Substitutions in a minibinder against a Bacillales Hsp90 ATPase activator homologue

The binder covered a target surface made of a helical face, a largely hydrophobic patch of strands, and surrounding loops bearing aromatic and acidic side chains. The target was the Activator of Hsp90 ATPase homologue 1/2-like C-terminal domain-containing protein from Bacillales.

Target sequence: MEQFTVVQSIWIQASLERAWQAVTEGEQLTEWYSPGSPWDVLELAPGAEVYFHHSPNEYHAGTEVVSLRAIIEEVEPQQRFALRWEFSVPDSEMITTFLTVEEGDGTRVTITETGYETEEQAKPTEEGYAMSLDNLKAYLEGHELPY

Starting binder sequence: SREKRRKKAFWQFNKVYGFAYKLKLAYKANEGLLDDGRDLLKEVEDILEFADENFDRFGKDADPAEIEAAIDRMHRRLARLHSILQKAIEEAAQ

In silico complex, binder last:
Amino acid sequence: MEQFTVVQSIWIQASLERAWQAVTEGEQLTEWYSPGSPWDVLELAPGAEVYFHHSPNEYHAGTEVVSLRAIIEEVEPQQRFALRWEFSVPDSEMITTFLTVEEGDGTRVTITETGYETEEQAKPTEEGYAMSLDNLKAYLEGHELPY
Amino acid sequence: SREKRRKKAFWQFNKVYGFAYKLKLAYKANEGLLDDGRDLLKEVEDILEFADENFDRFGKDADPAEIEAAIDRMHRRLARLHSILQKAIEEAAQ
Repeated sequence: MEQFTVVQSIWIQASLERAWQAVTEGEQLTEWYSPGSPWDVLELAPGAEVYFHHSPNEYHAGTEVVSLRAIIEEVEPQQRFALRWEFSVPDSEMITTFLTVEEGDGTRVTITETGYETEEQAKPTEEGYAMSLDNLKAYLEGHELPY
Repeated sequence: SREKRRKKAFWQFNKVYGFAYKLKLAYKANEGLLDDGRDLLKEVEDILEFADENFDRFGKDADPAEIEAAIDRMHRRLARLHSILQKAIEEAAQ
């Protein structure tokens, strides 16, 4: 069965180290990825649990927090951080990967995500990641977040 | 402004879509844990179909209030579906 992978990237005027910290530290992820929805990344190691707590904000005002669990699939320091999303299902095909690579005097940050059956099914997530990367750029460059 | 509000709502709409898609995969992998798992999976698929049908319009010029209402409805339905599956997985692990 054919699968489609979301790929979005952005160049940021920031050091590799700062970009790496921004995509691996839960406190930083919380500031830019989806402001108001906390990330828990307590241990940066394969097999460790990561939680994203989709929380009420100005666009869904309910009181419910929905916690999504992922397992860290891979960590290559200052290069690659991969999360396998699952509800305690070891064979989940959905992996989100953050990549950081020096480019010029800054860093290129790429988000990839597998698990989509078609390009059409992936488009909303693809657009969402492009918008989140705009936030990351603003965050690291010291500007007001667009989202 | 109305345009800024629409863009922020569309951004959140895309995030809720990602949650819905992850939940679909979880239901497909765990359909057999629930007597009505196939019907519940269909409900998640209906949410995604609604989102697919509205993606272009929400990204272009829809009323921000309409997008926000869609997000609220989608999220409420998804939260319930998530709770149902999570309980079933926890029970199976015991």

The 94-residue minibinder laid helix 1 across this surface, with further contacts from helices 2 and 3. All structures, and every gain, loss or retention of binding, were computed rather than measured. Each round modified the running best, which was initially the starting design.

Round 1. Status of F10N+F19W: predicted affinity was retained from the running best. In helix 1, N10 gave up the phenylalanine's contacts with target E127 and M131, while W19 kept target V66 and L68 and also reached H54. The effects may have cancelled or both been small, and the pair was not kept.

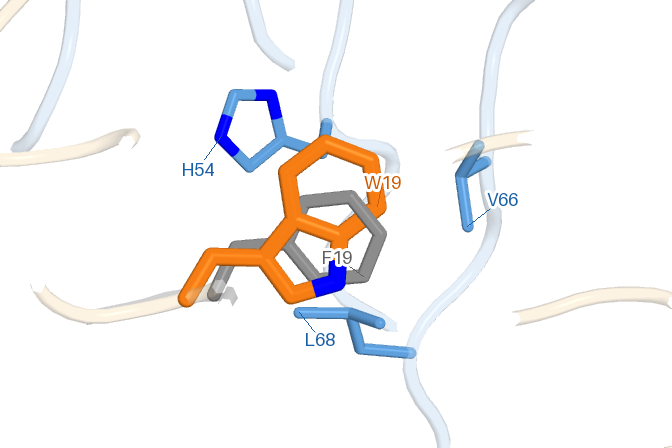
F19W beside target H54, V66 and L68, with the old side chain gray, the new one orange and target residues blue. In every panel, a dashed line is a polar contact in that particular model; the text goes by what most predictions agree on, which may be fewer bonds.

Round 2. The D72S variant was predicted to bind about as tightly as the running best. D72 in helix 3 had rested against target H60, whereas serine only grazed that loop, suggesting that the contact contributed little. D72 stayed.

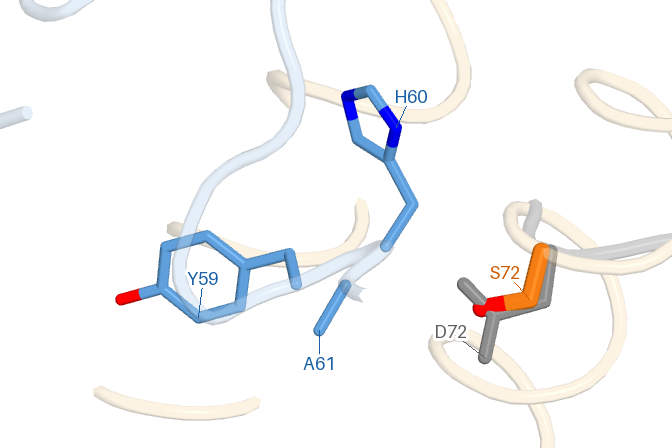
D72S near target Y59, H60 and A61.

Round 3. Outcome of I71H: the computed stability of the complex was essentially unchanged. This helix 3 position exchanged contacts with target Y59 and H60 for one with P56. The loop apparently accepted either arrangement, and histidine was not adopted.

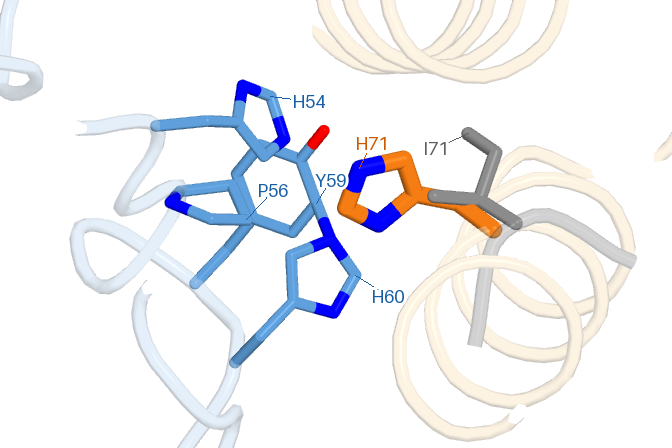
I71H with target H54, P56, Y59 and H60.

Round 4. K22W, within helix 1, had a neutral influence on predicted binding. Lysine had lain against target W85 and M94 and formed a salt bridge with E113; tryptophan met target L68 and M94. Nonpolar contact may have compensated for the lost charge pair. K22 remained.

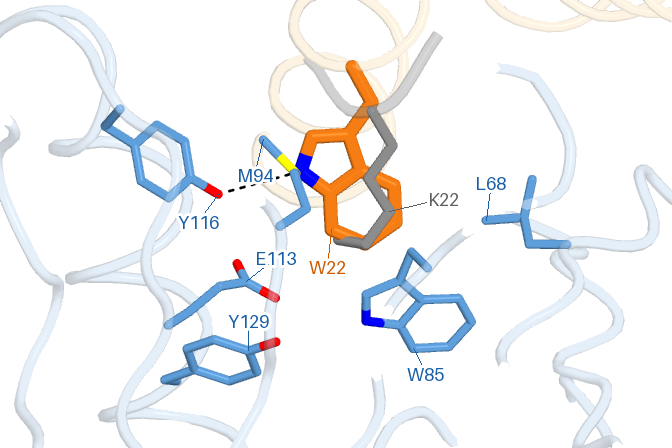
K22W among target L68, W85, M94 and E113.

Round 5. Relative to the running best, F19L gave a far better predicted binder. Leucine kept the contacts with target strand residues V66 and L68 and added H54. Tryptophan had reached the same residues in round 1, so the gain probably reflected the fit of a smaller, branched side chain more than the added contact. F19L was carried forward.

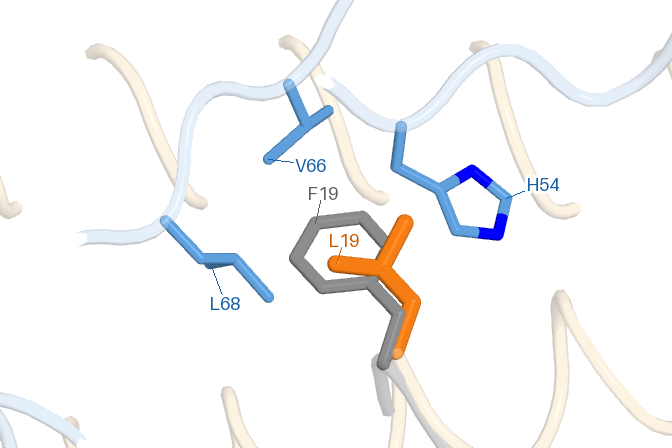
F19L against target H54, V66 and L68.

Round 6. Status of L19Q: predicted affinity fell far below that of the running best. Glutamine hydrogen-bonded to target H54 and still touched L68, but lost V66, and binder H75 lost its own hydrogen bond to target H54. Burying an amide against this hydrophobic patch likely cost more than the new bond returned. L19 stayed.

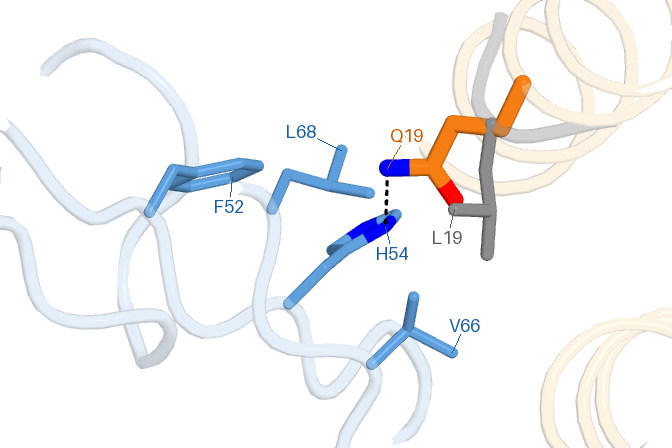
L19Q with target F52, H54, V66 and L68.

Round 7. The K24Q+L25Y variant was predicted to bind less tightly than the running best. Q24 lost a marginal contact with target Q121. Y25 kept target M94 and added S92 and a hydrogen bond to the E93 backbone, but the salt bridge from binder K28 to target E117 disappeared. The larger ring may have displaced its neighbours, although neither substitution was tested alone. Both were dropped.

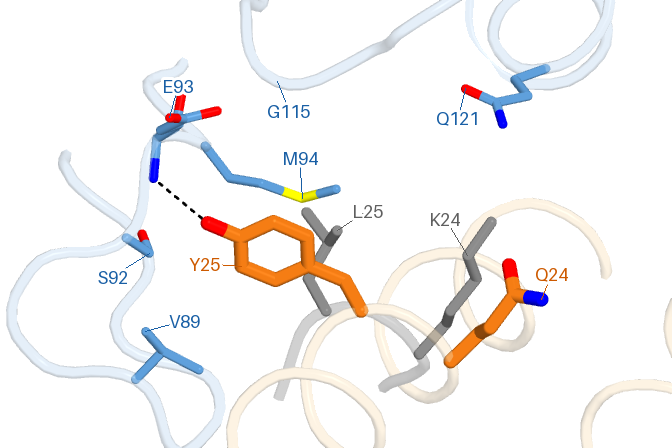
K24Q+L25Y near target S92, E93, M94 and Q121.

Round 8. Outcome of K7H+K8D: the modelled complex was strongly destabilized. Both lysines had only skimmed the target, K7 at M131 and Y147, and K8 at E58 and Y147. H7 still brushed target Y147, while D8 made no lasting contact. Such small changes explained little, though repulsion between binder D8 and target E58 was plausible. The pair was discarded.

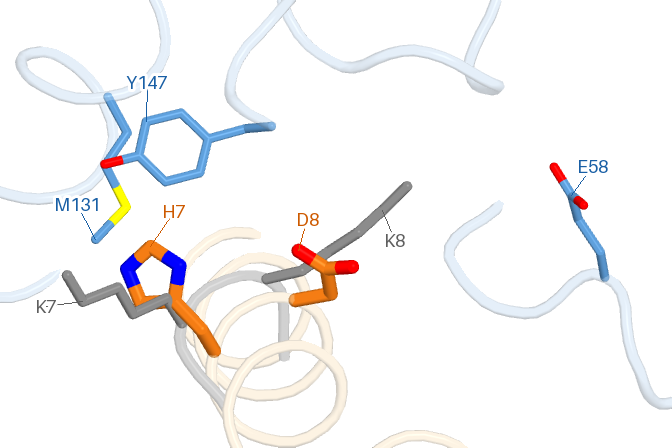
K7H+K8D near target E58, M131 and Y147.

Round 9. K15T+H82I, in helices 1 and 3, strongly disfavored predicted binding. K15 had hydrogen-bonded to target S132 and the Y33 backbone; the shorter threonine bonded to target H54 instead. I82 traded the histidine's contact with target V66 and bond to the S67 backbone for contact with F87. Either loss of polar anchoring could have been responsible, and neither substitution was kept.

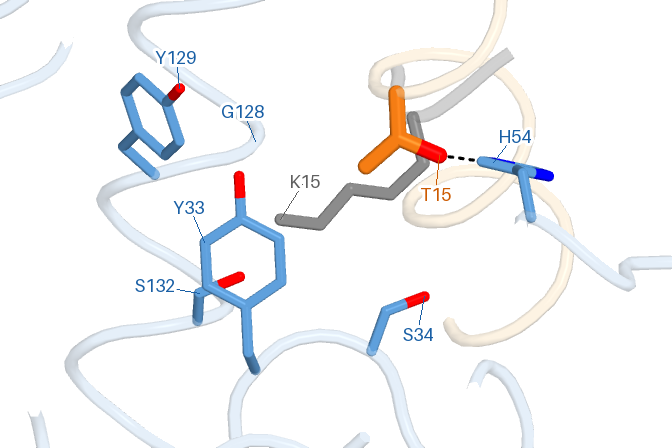
K15T with target Y33, S34, H54 and S132.

Round 10. Relative to the running best, Q12L+A26R gave an equivalent predicted binder. Binder position 12 shifted from target N57 to Y59, and R26 leaned on target F87 as alanine had. These loop-facing positions seemed tolerant of quite different chemistry. The running best stood.

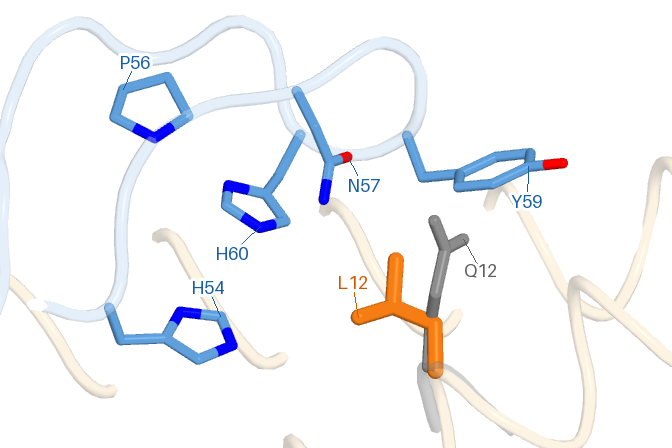
Q12L beside target P56, N57 and Y59.

Round 11. Status of K7L+W11Y: predicted affinity improved over the running best. L7, like lysine, only grazed target M131 and Y147. Y11 kept the tryptophan's packing against those residues, gave up target S34 and P35, and hydrogen-bonded to S132 and the Y33 backbone. A hydroxyl satisfying polar groups beside a nonpolar patch was the likelier explanation, though L7 may have contributed. Both were carried forward.

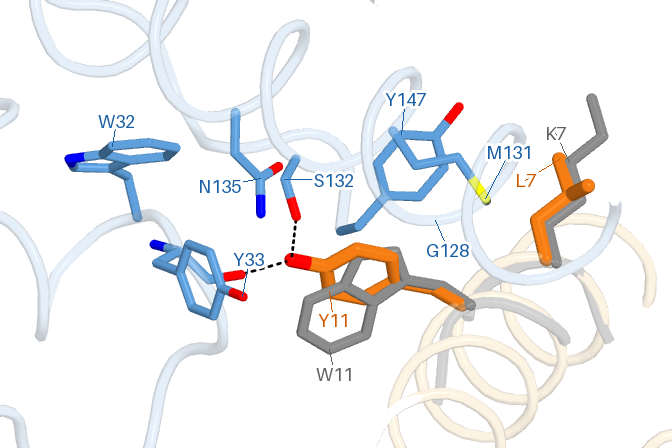
K7L+W11Y with target Y33, M131, S132 and Y147.

Round 12. The F10G+Y21R variant was predicted to bind far less tightly than the running best. G10 lost target E127 and M131, and glycine may also have loosened the helix. Y21 had nestled against target M94, Y116 and Q121, bonding to Q121 and the G115 backbone; arginine merely touched Q121. Round 1 had tolerated losing F10, which pointed toward Y21R without isolating it. Both were dropped.

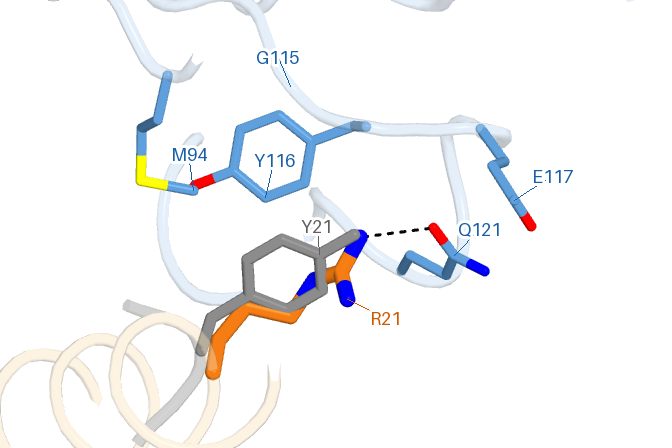
Y21R among target M94, G115, Y116 and Q121.

Round 13. Outcome of K8L+A26V: the modelled complex was about as stable as before. L8 preserved the lysine's contacts with target Y59 and Y147, and V26 added target E86 alongside F87. A positive charge at binder position 8 thus appeared dispensable. The pair was not adopted.

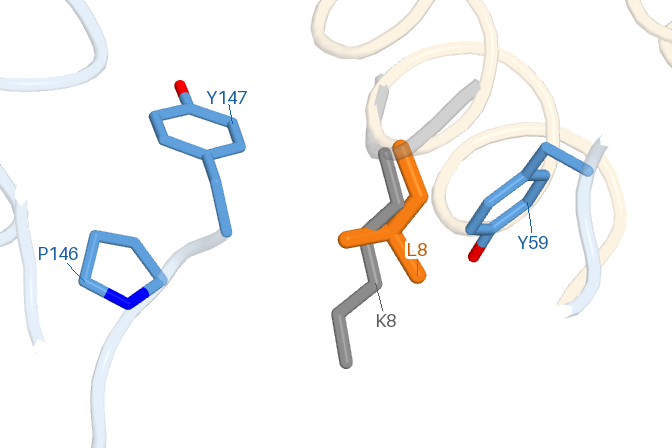
K8L beside target Y59, P146 and Y147.

Round 14. D52L+I71V, in helices 2 and 3, favored predicted binding. D52 had scarcely reached target E120 and P124, whereas leucine settled against Q121 and P124. V71 withdrew from target Y59 and H60 and only brushed N57. Replacing a carboxylate near a target glutamate with nonpolar packing plausibly drove the gain, but the substitutions were not separated. Both were carried forward.

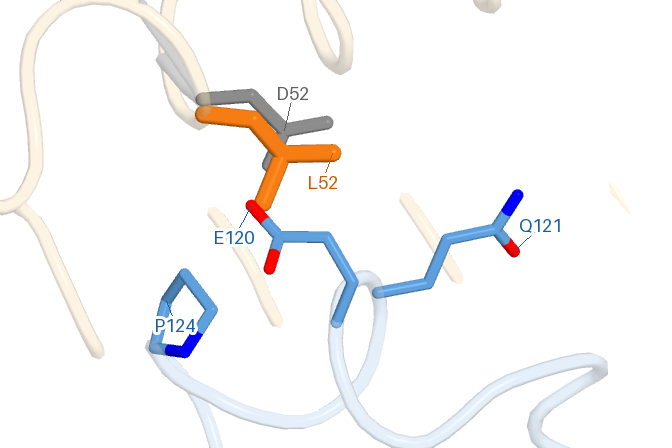
D52L against target E120, Q121 and P124.

Round 15. Relative to the running best, Y17G+K24Y gave a comparable predicted binder. Glycine lost the tyrosine's packing and backbone hydrogen bond at target Q121, and most of its contact with P124. Y24 exchanged the lysine's bond to target Q121 for packing and a hydrogen bond at E117, perhaps offsetting that loss. Neither was kept.

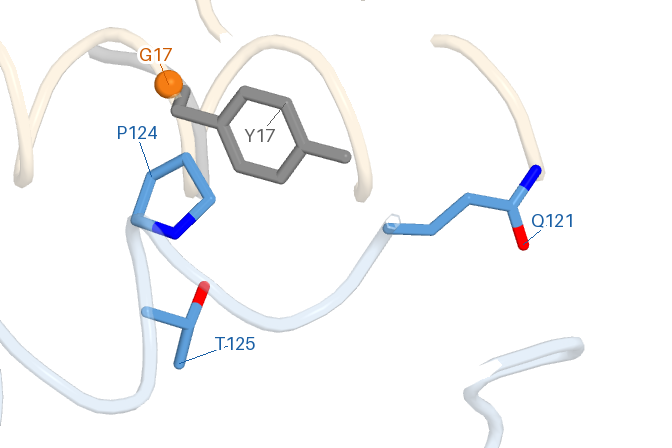
Y17G near target Q121, P124 and T125.

Round 16. Status of Y11Q+K22W: predicted affinity matched the running best. Q11 still touched target M131 and Y147 and bonded to S132, while its backbone partner changed from Y33 to G128. W22 lost the salt bridge to target E113 but extended onto E86 and F87. Glutamine may have reproduced enough of the tyrosine's polar role. The running best stood.

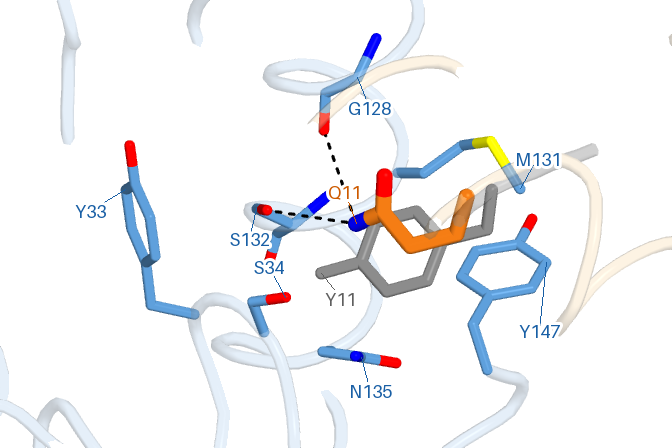
Y11Q with target Y33, G128, M131, S132 and Y147.

Round 17. The N14A variant was predicted to bind about as tightly as the running best. Asparagine had sat against target P124, E127 and G128, whereas alanine only skimmed P124 and G128. That packing apparently added little, and alanine was not adopted.

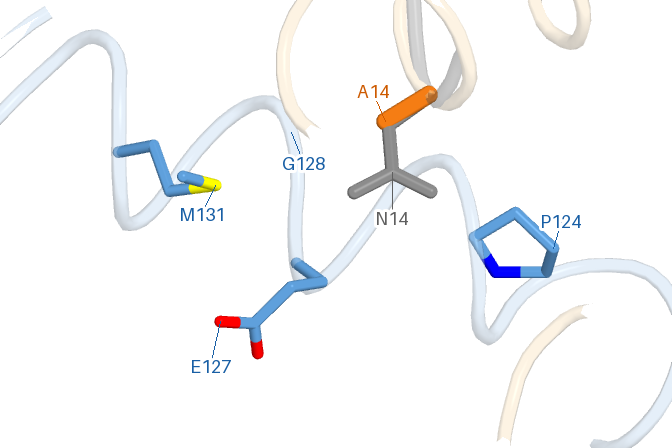
N14A facing target P124, E127 and G128.

Round 18. Outcome of Y11W+N14R: the modelled complex was greatly destabilized. W11 lacked the hydrogen bonds to target Y33 and S132, R14 retained only target G128, and binder K15 lost its hold on target Y33. Reversing part of round 11 probably hurt, and arginine may have crowded the target helix, but their shares were unresolved. Both were discarded.

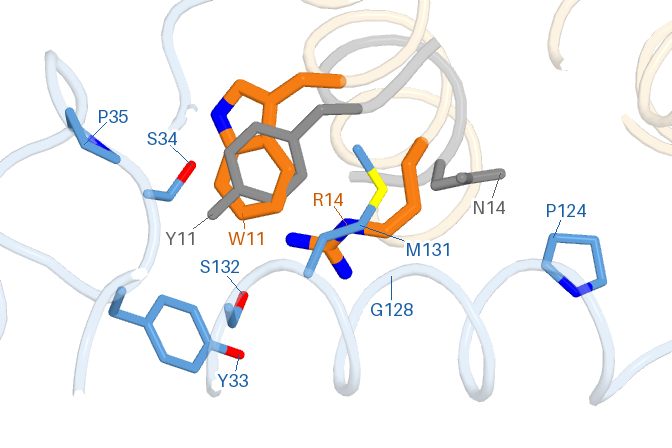
Y11W+N14R with target Y33, P124, G128 and S132.

The best design overall carried K7L+W11Y+F19L+D52L+I71V. It was predicted to bind far better than the start, and its interface was modelled with confidence.

Final binder sequence: SREKRRLKAFYQFNKVYGLAYKLKLAYKANEGLLDDGRDLLKEVEDILEFALENFDRFGKDADPAEIEAAVDRMHRRLARLHSILQKAIEEAAQ

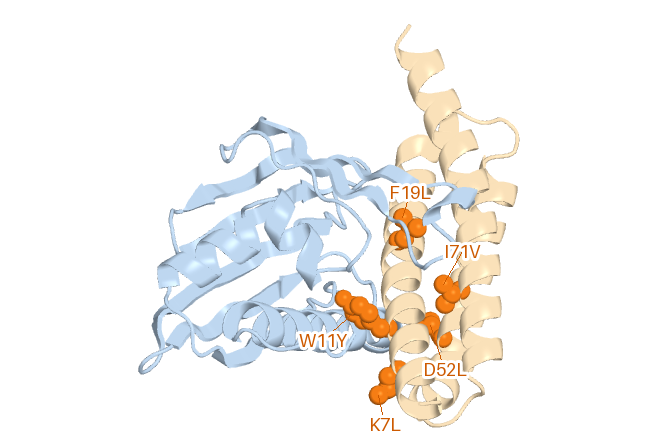
The whole final complex, with the target pale blue, the binder pale orange and side chains that differ from the start as orange spheres.

For this target, the predictions favored an interface carried by binder helix 1. The clearest preference was a compact hydrophobic side chain, leucine, at position 19 against target H54, V66 and L68. Paired substitutions suggested a hydrogen-bonding residue such as tyrosine at 11 for target S132, lysine at 15 to reach target Y33 and S132, and tyrosine at 21 against target M94, Y116 and Q121. On the supporting helices, they pointed to leucine at 52 over target P124 and histidine at 82 beside the target S67 backbone.

Binder positions 12, 22, 26, 71 and 72 tolerated the alternatives tried. The predictions plainly disfavored polar glutamine at 19. With less certainty, because each came with a second substitution, they argued against an acid at 8, arginine at 14 or 21, a short side chain at 15 and a bulky ring at 25.